Designing a minibinder against human MAIP1 (UniProt Q8WWC4)

Target sequence: STEEKPQQHQKTKMIVLGFSNPINWVRTRIKAFLIWAYFDKEFSITEFSEGAKQAFAHVSKLLSQCKFDLLEELVAKEVLHALKEKVTSLPDNHKNALAANIDEIVFTSTGDISIYYDEKGRKFVNILMCFWYLTSANIPSETLRGASVFQVKLGNQNVETKQLLSASYEFQREFTQGVKPDWTIARIEHSKLLE

Starting binder sequence: TEEWAWKGFEYYKQGELDKALEIMKELVKKYPDHVEALALMGMLYLEKGDPRKAIEVLETAISMAPEHVFIYKLLGETLQELGKHEEAEKYRQKAERLRNE

Backbone model:
């Protein structure tokens, strides 16, 4: 089969952001700056992203175990209610595939950041995070065909075959004066597993 | 002052980068030491693909607020992206020293 790797990941390619990458990096930094400047002088997108990764590992494990009571403080009530029905109906192997071990999250990216006010003048920030993780769960490859995931084999006879899955978690925080400054998960999507 | 910055942000959300810039330029004209407006102008220039103008306004911003850690971080990242690694390192070190104060 092909010996030539199609892409060579040179560090100069990564660093020349404005020439080789989508503009999303700049948009993310502008929005992170606005959160820092006008909402929270201690906000850091880097620190947020690391915390979000930890939250994803924790919440996804609790979801896979159907421990919804433990999620009530972390996930918006409307979202959790819908998740109960969807997760409970999943086959066991699909439930197991929801769980992401922190050491197996191979890529984290920041998606859209929304900063807005509602009709009552309440201030909100929504941050979409995408996580790519490896799983040993036995999910038929036909079920994942055409999805945003692919199967990864490690090629060692002593190593389990792994599949690469993705999930998107949208974090929301109200910055209105007098409101406790907690992040709540307002949307959870696991690629094809929670459709 | 804060209302003007929010008006610029509203134009930014609509994708009206030039209008957002014009508001920030008018704010800086009336208040030349408005560090937040200068910082936002720098970030808008980066989104328009003009990192040289971004550096110019960000350096003006740190001259007005030499203890502003975020602006030094942004300058360092912008200079690194332009391949000016020595200058980038200088600003990253300054940001680190300020964080420890």
């Amino acid at each position: 089969s092909t010996e030539e790797k199609p892409q060579q990941h040179q560090k100069t390619k990564m660093i020349v952001l404005g020439f080789s990458n989508p503009i999303n990096w700049v948009r993310t930094r502008i929005k992170a700056f606005l959160i820092w400047a006008y909402f929270d002088k201690e906000f850091s997108i880097t620190e947020f992203s690391e915390g979000a990764k930890q939250a994803f590992a924790h919440v996804s494990k609790l979801l896979s175990q159907c421990k919804f009571d433990l999620l009530e403080e972390l996930v918006a009530k409307e979202v959790l209610h819908a998740l109960k029905e969807k997760v409970t109906s999943l086959p066991d192997n699909h439930k197991n595939a929801l769980a992401a071990n922190i050491d197996e999250i191979v890529f984290t990216s920041t998606g859209d950041i929304s900063i807005y006010y509602d009709e009552k003048g309440r201030k909100f920030v929504n941050i979409l995070m995408c996580f790519w993780y490896l799983t040993s769960a036995n999910i038929p490859s036909e079920t994942l065909r055409g999805a945003s995931v692919f199967q990864v084999k490690l090629g060692n006879q002593n190593v389990e075959t792994k599949q690469l899955l993705s999930a998107s978690y949208e974090f929301q925080r109200e910055f209105t004066q007098g409101v406790k400054p907690d992040w709540t998960i307002a949307r959870i999507e696991h690629s094809k597993l929670l459709e | 002052t804060e209302e003007w910055a929010w008006k610029g942000f509203e134009y930014y959300k609509q994708g009206e980068l030039d209008k957002a810039l014009e508001i920030m330029k008018e704010l800086v004209k009336k208040y030349p030491d408005h560090v937040e407006a200068l910082a936002l102008m720098g970030m808008l220039y980066l989104e328009k693909g003009d990192p040289r103008k971004a550096i110019e306004v960000l350096e003006t911003a740190i001259s007005m607020a030499p203890e502003h850690v975020f602006i030094y971080k942004l300058l360092g990242e912008t200079l690194q992206e332009l391949g000016k690694h020595e200058e980038a390192e200088k600003y990253r070190q300054k940001a680190e020293r300020l964080r420890n104060e």

The site on the target has two parts. A helical region supplies P22, I23, W25, V26, R27, R29, I30, K31, F33, L34, W36, A37, Y38 and F39, and a strand region supplies I113, I115, Y116 and Y117. Most of these side chains are aliphatic or aromatic, with a few positive charges among them.

All structures and outcomes here are computational predictions, untested by experiment. Each trial mutates the parent, meaning the best binder so far. The first parent is the starting design, a helical protein with no reliable placement on the target. Residues belong to the binder unless marked as the target's.

Trial 1. What does F70L+L74F+T78L do? All three positions lie in helix 5, and with the parent unplaced, none has contacts that can be assigned. Result: The set is predicted to be neutral, ranking as poorly as the start. Moving an aromatic ring along this helix and replacing a threonine with leucine produces no dependable binding mode.

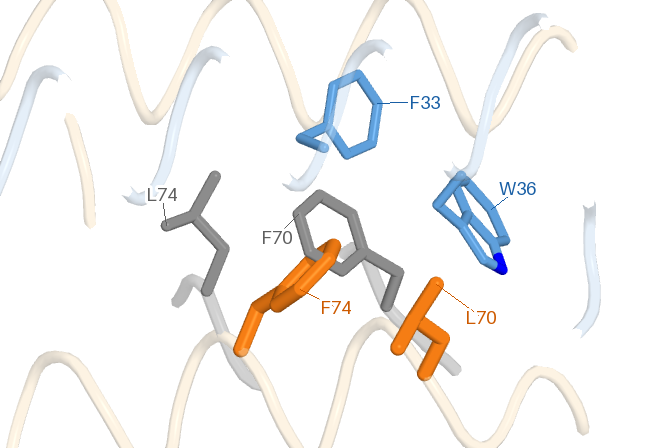
F70L and L74F are shown with target F33 and W36, with old side chains in gray, new ones in orange and target residues in blue. Dashes in these pictures mark polar contacts in a single prediction; the discussion ignores those that don't recur across predictions.

Trial 2. How does the binder respond to A39V? This replaces a small helix 3 residue, with no assignable partner, by a branched one. Result: Computed binding stays equally poor. The extra nonpolar bulk leaves the binder's position unresolved, and the mutation is dropped.

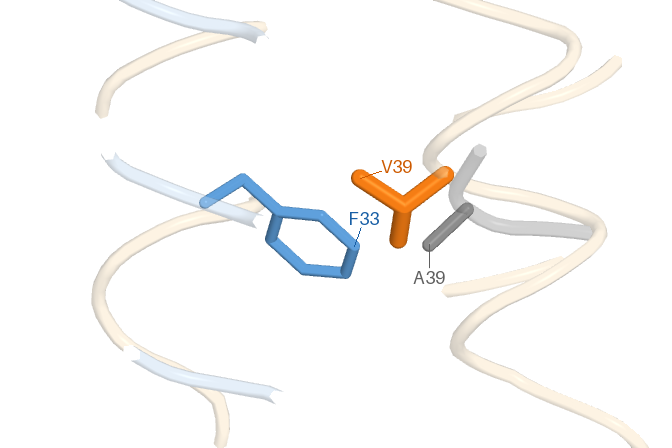
Binder mutation A39V is shown with target F33.

Trial 3. What follows from F9W+E10R+F70M? Helix 1 receives a larger ring and a charge reversal, while helix 5 trades a ring for a flexible chain. The old residues have no defined contacts. Result: The variant ranks no better than the start. Its placement is still uncertain, so there is no interface to interpret.

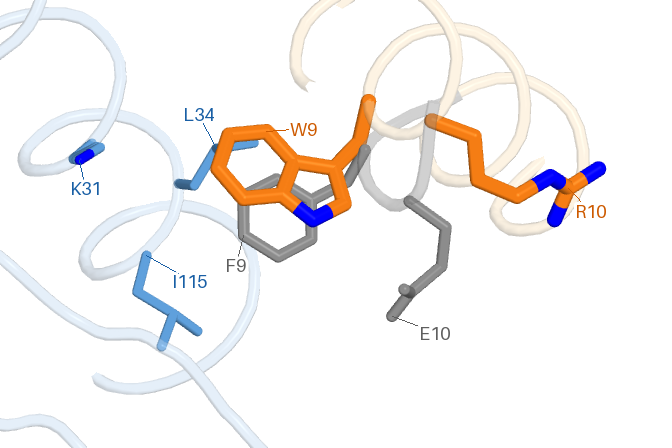
F9W and E10R appear with target K31, L34 and I115.

Trial 4. What is the effect of A39M+T78M? Methionine, which can adapt to uneven nonpolar surfaces, replaces two short residues in helices 3 and 5 whose partners are unknown. Result: The pair is predicted to be neutral. No credible complex emerges, and the starting design remains the parent.

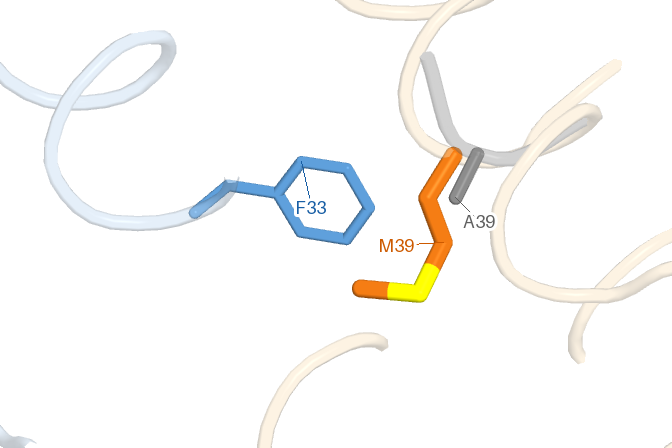
Binder mutation A39M appears with target F33.

Trial 5. How does A5S fare? It adds a hydroxyl near the beginning of helix 1, where the alanine has no established contact. Result: Computed binding is unchanged. In this background, a potential hydrogen-bonding group is not enough to settle the binder on the target.

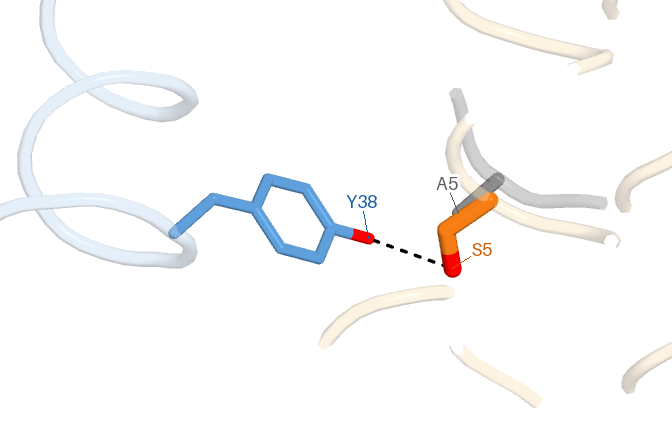
A5S is drawn with target Y38.

Trial 6. What happens with F9Y? This adds a hydroxyl one turn farther along helix 1, on a ring that likewise has no assigned partner. Result: The variant outperforms the parent in silico, and Y9 is carried forward. Tyrosine keeps the ring while allowing hydrogen bonds, but the placement remains uncertain, so contacts cannot explain the gain.

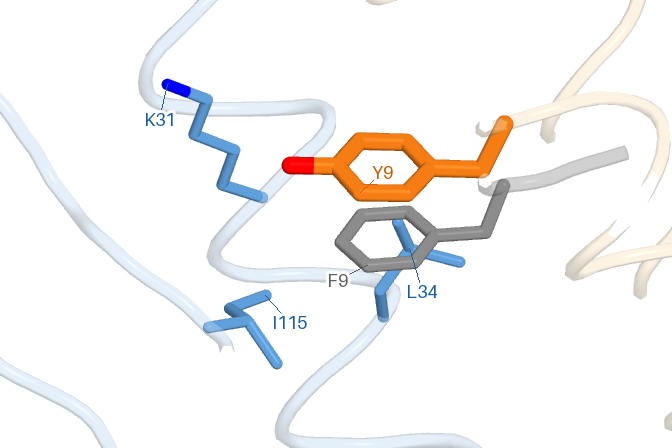
F9Y is drawn with target K31, L34 and I115.

Trial 7. Where does G8A+Y9F+F70W rank? It adds a methyl group and removes the new hydroxyl in helix 1, and enlarges a ring in helix 5. None of the old residues has reliable contacts. Result: It ranks worse and is discarded. Undoing F9Y is a plausible cause, although the other mutations may contribute and neither design has a trustworthy placement.

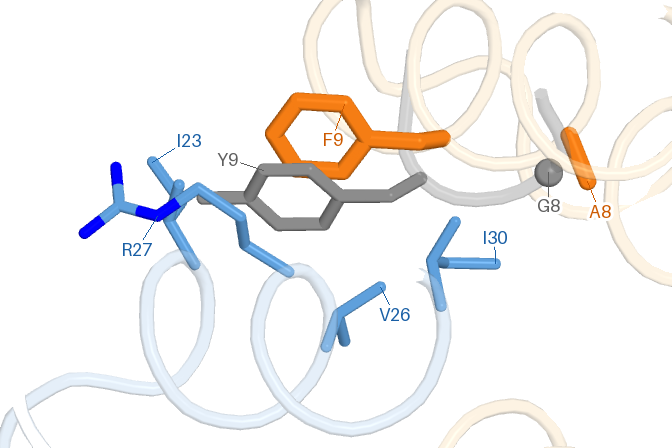
Y9F and G8A are shown with target I23, V26, R27 and I30, with the parent overlaid on the variant's pose.

Trial 8. What does A5S+Y11K+M43L+T78M do? The first two mutations are in helix 1, the third in helix 3 and the fourth in helix 5, all at positions without defined contacts. Result: Computed binding goes up sharply, and this variant becomes the parent. The binder now has a defined position. S5 lies against target Y38 and hydrogen-bonds to it through both side chain and backbone. L43 meets target R27 and I30, M78 rests on target V26, and K11 has no consistent partner. A small hydroxyl beside a tyrosine and nonpolar chains beside aliphatic residues are plausible matches. However, A5S and T78M appeared earlier without benefit, so the gain may depend on M43L, Y11K or a combination that includes Y9. No single mutation can be credited.

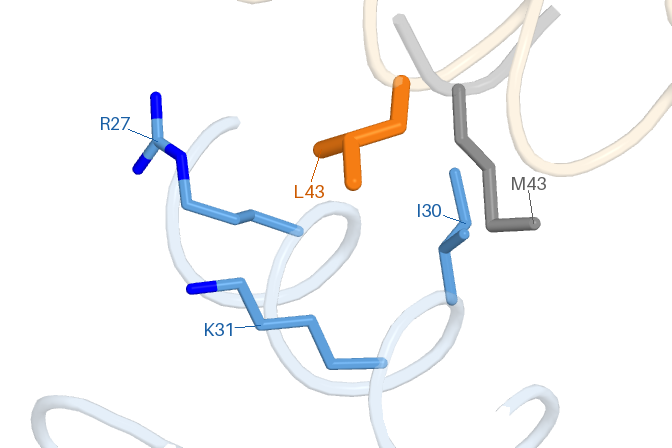
M43L is shown with target R27, I30 and K31, with the parent overlaid on the variant's pose.

Trial 9. How does G8A+Y9F compare with this parent? In helix 1, G8 makes no lasting target contact, while Y9 touches target L34, Y38 and I115. Result: The pair is expected to reduce affinity. A8 finds no partner, and F9 keeps target L34 and I115 but loses target Y38. K13 also loses its hydrogen bond to the backbone of target I115. W6 exchanges target Y38 and Y116 for target F39 and K123, and E2 picks up target Y38. Together with trial 6, this suggests that the Y9 hydroxyl helps seat helix 1, though G8A may share responsibility.

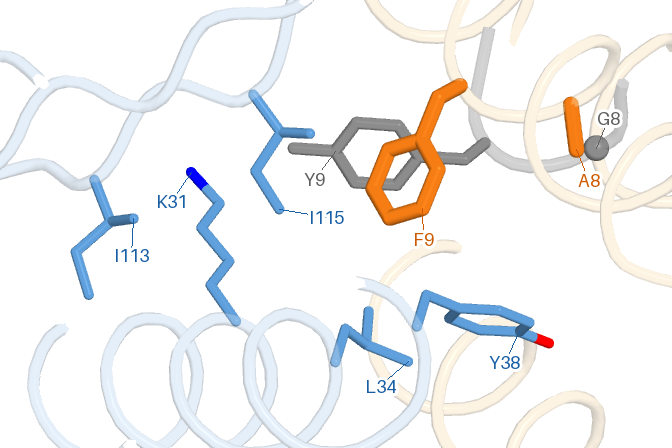
Y9F and G8A appear with target K31, L34, Y38, I113 and I115.

Trial 10. What comes of G8A+Y9F+M24F? This repeats the previous pair and adds a mutation in helix 2. Of the old residues, only Y9 consistently touches the target, at its L34, Y38 and I115. Result: The variant ranks far worse than the parent. F9 again lacks the contact with target Y38, A8 and F24 have no stable partners, and the binder shifts. W6 leaves target Y38 and Y116 for target F39, while Y12 moves from target K31 to target I30. M24F is the only difference from trial 9, so it appears to deepen the loss, perhaps because its rigid ring disturbs the binder's own packing.

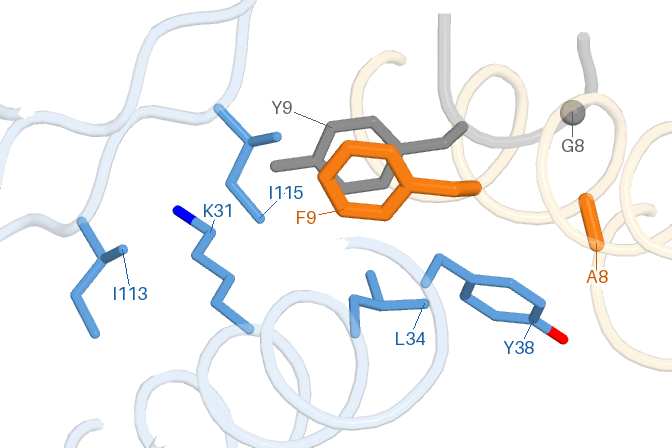
Y9F and G8A are drawn among target K31, L34, Y38, I113 and I115.

Trial 11. How does M24F+V35L perform? M24 in helix 2 has no regular target partner, whereas V35 in helix 3 lies against target F33. Result: Computed binding goes down steeply. Neither new residue holds a target contact, and the binder shifts again. W6 loses target Y38, I115 and Y116, and new contacts, including a salt bridge from E36 to target K41, apparently do not compensate. Both variants containing F24 move and fare badly, which casts suspicion on it, but the loss of V35 may matter too.

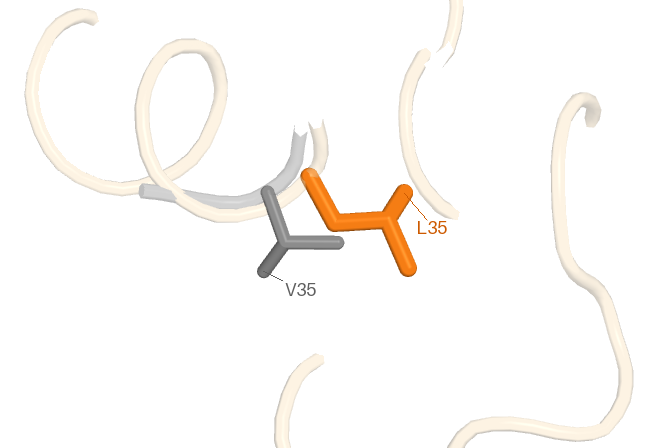
V35L is shown with the parent overlaid on the variant's pose and no target residue near enough to draw.

Trial 12. What is the effect of L44F? It puts an aromatic ring in helix 3, replacing a leucine that has no persistent target contact. Result: The mutation is expected to enhance affinity and joins the parent. F44 does not engage the target either, but E2 and E36 now touch target Y38, and W6 gains target F39 while losing target Y116. The benefit is probably indirect, with the larger side chain adjusting how the binder's helices present their interface residues.

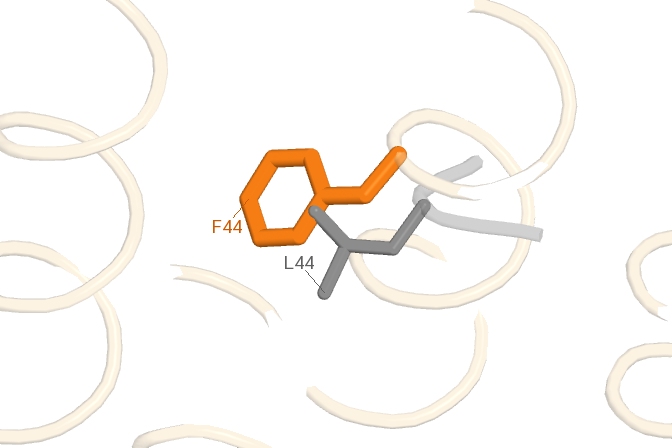
L44F is shown with no target residue near enough to draw.

Trial 13. What does A39V do in the present parent? Binder A39, in helix 3, now sits against target F33. Result: It is predicted to be roughly neutral, and alanine stays. V39 reaches target I30 as well as target F33. E2 gains a hydrogen bond to target Y117 and a salt bridge to target K123, and W6 meets target L34. Meanwhile V35 and H68 lose target F33, and Y12 loses target K31. The gains and losses may simply cancel.

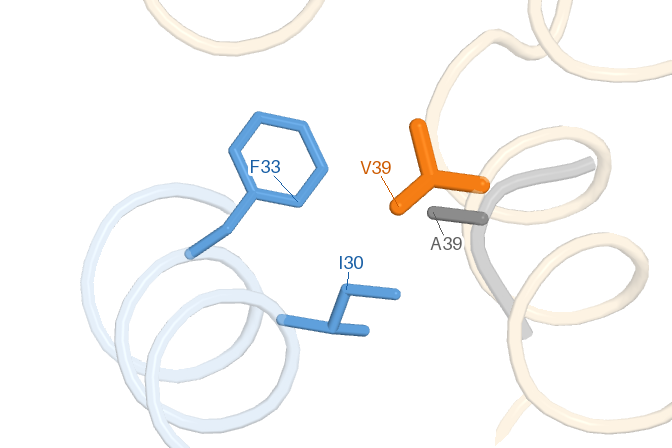
Binder mutation A39V is drawn with target I30 and F33.

Trial 14. What happens with K13T+F70L+L74E? K13 in helix 1 hydrogen-bonds to the backbone of target I115. In helix 5, F70 rests on target F33, and L74 contacts target W25, V26, R29 and I30. Result: The set is predicted to be strongly deleterious, and the parent is retained. T13 only grazes target I115, and L70 leaves target F33 for a marginal contact with target R29. E74 forms a salt bridge with target R29 and keeps its other neighbors except target I30. Elsewhere, Y9 gains a hydrogen bond to the backbone of target I115 but loses target L34. The new polar bonds probably cannot repay the lost packing and the cost of placing a charge among nonpolar groups, although the three effects are not separated.

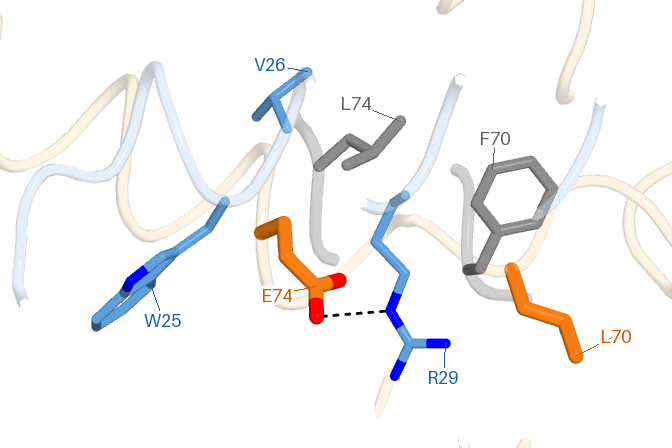
L74E and F70L appear with target W25, V26 and R29, with the parent overlaid on the variant's pose.

The best design overall comes from trial 12 and carries A5S+F9Y+Y11K+M43L+L44F+T78M. It far outperforms the start in silico, and its interface is predicted with moderate confidence.

Final binder sequence: TEEWSWKGYEKYKQGELDKALEIMKELVKKYPDHVEALALMGLFYLEKGDPRKAIEVLETAISMAPEHVFIYKLLGEMLQELGKHEEAEKYRQKAERLRNE

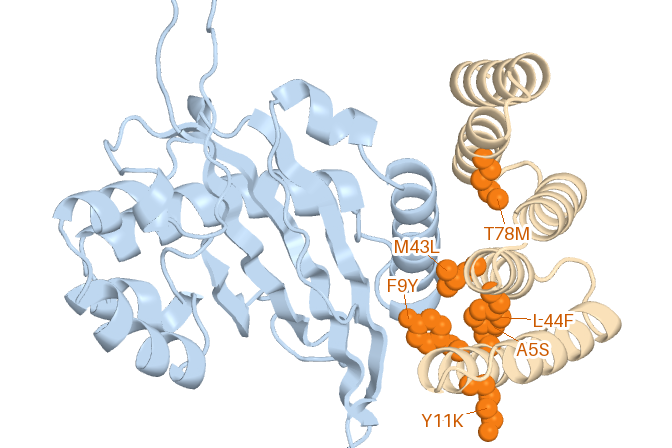
The final complex shows the target in pale blue and the binder in pale orange, with side chains that differ from the start as orange spheres.

For this target, the predictions favor a largely nonpolar face built from binder helices 1, 3 and 5, supported by a few polar bonds. Helix 1 spans the target's helical and strand regions. It uses a small hydroxyl at S5 for target Y38, a large ring at W6 for target Y38, F39 and I115, and tyrosine in preference to phenylalanine at position 9 for target L34 and I115. Y12 hydrogen-bonds to target K31, and the long K13 reaches the strand's backbone.

Along the target's helical region, V35, A39, H68 and the aromatic F70 surround target F33. The nonpolar L43, L46, L74 and M78 cover the patch around target V26 and I30, while E47 pairs with target R27. Many of these roles rest on modelled contacts rather than isolated mutations. Away from direct contact, the predictions favor phenylanaline at binder position 44 but disfavor it at 24. They give no reward for enlarging A39, and they argue against combinations that remove the Y9 hydroxyl, or that shorten K13 while trading helix 5's hydrophobic packing for a charge.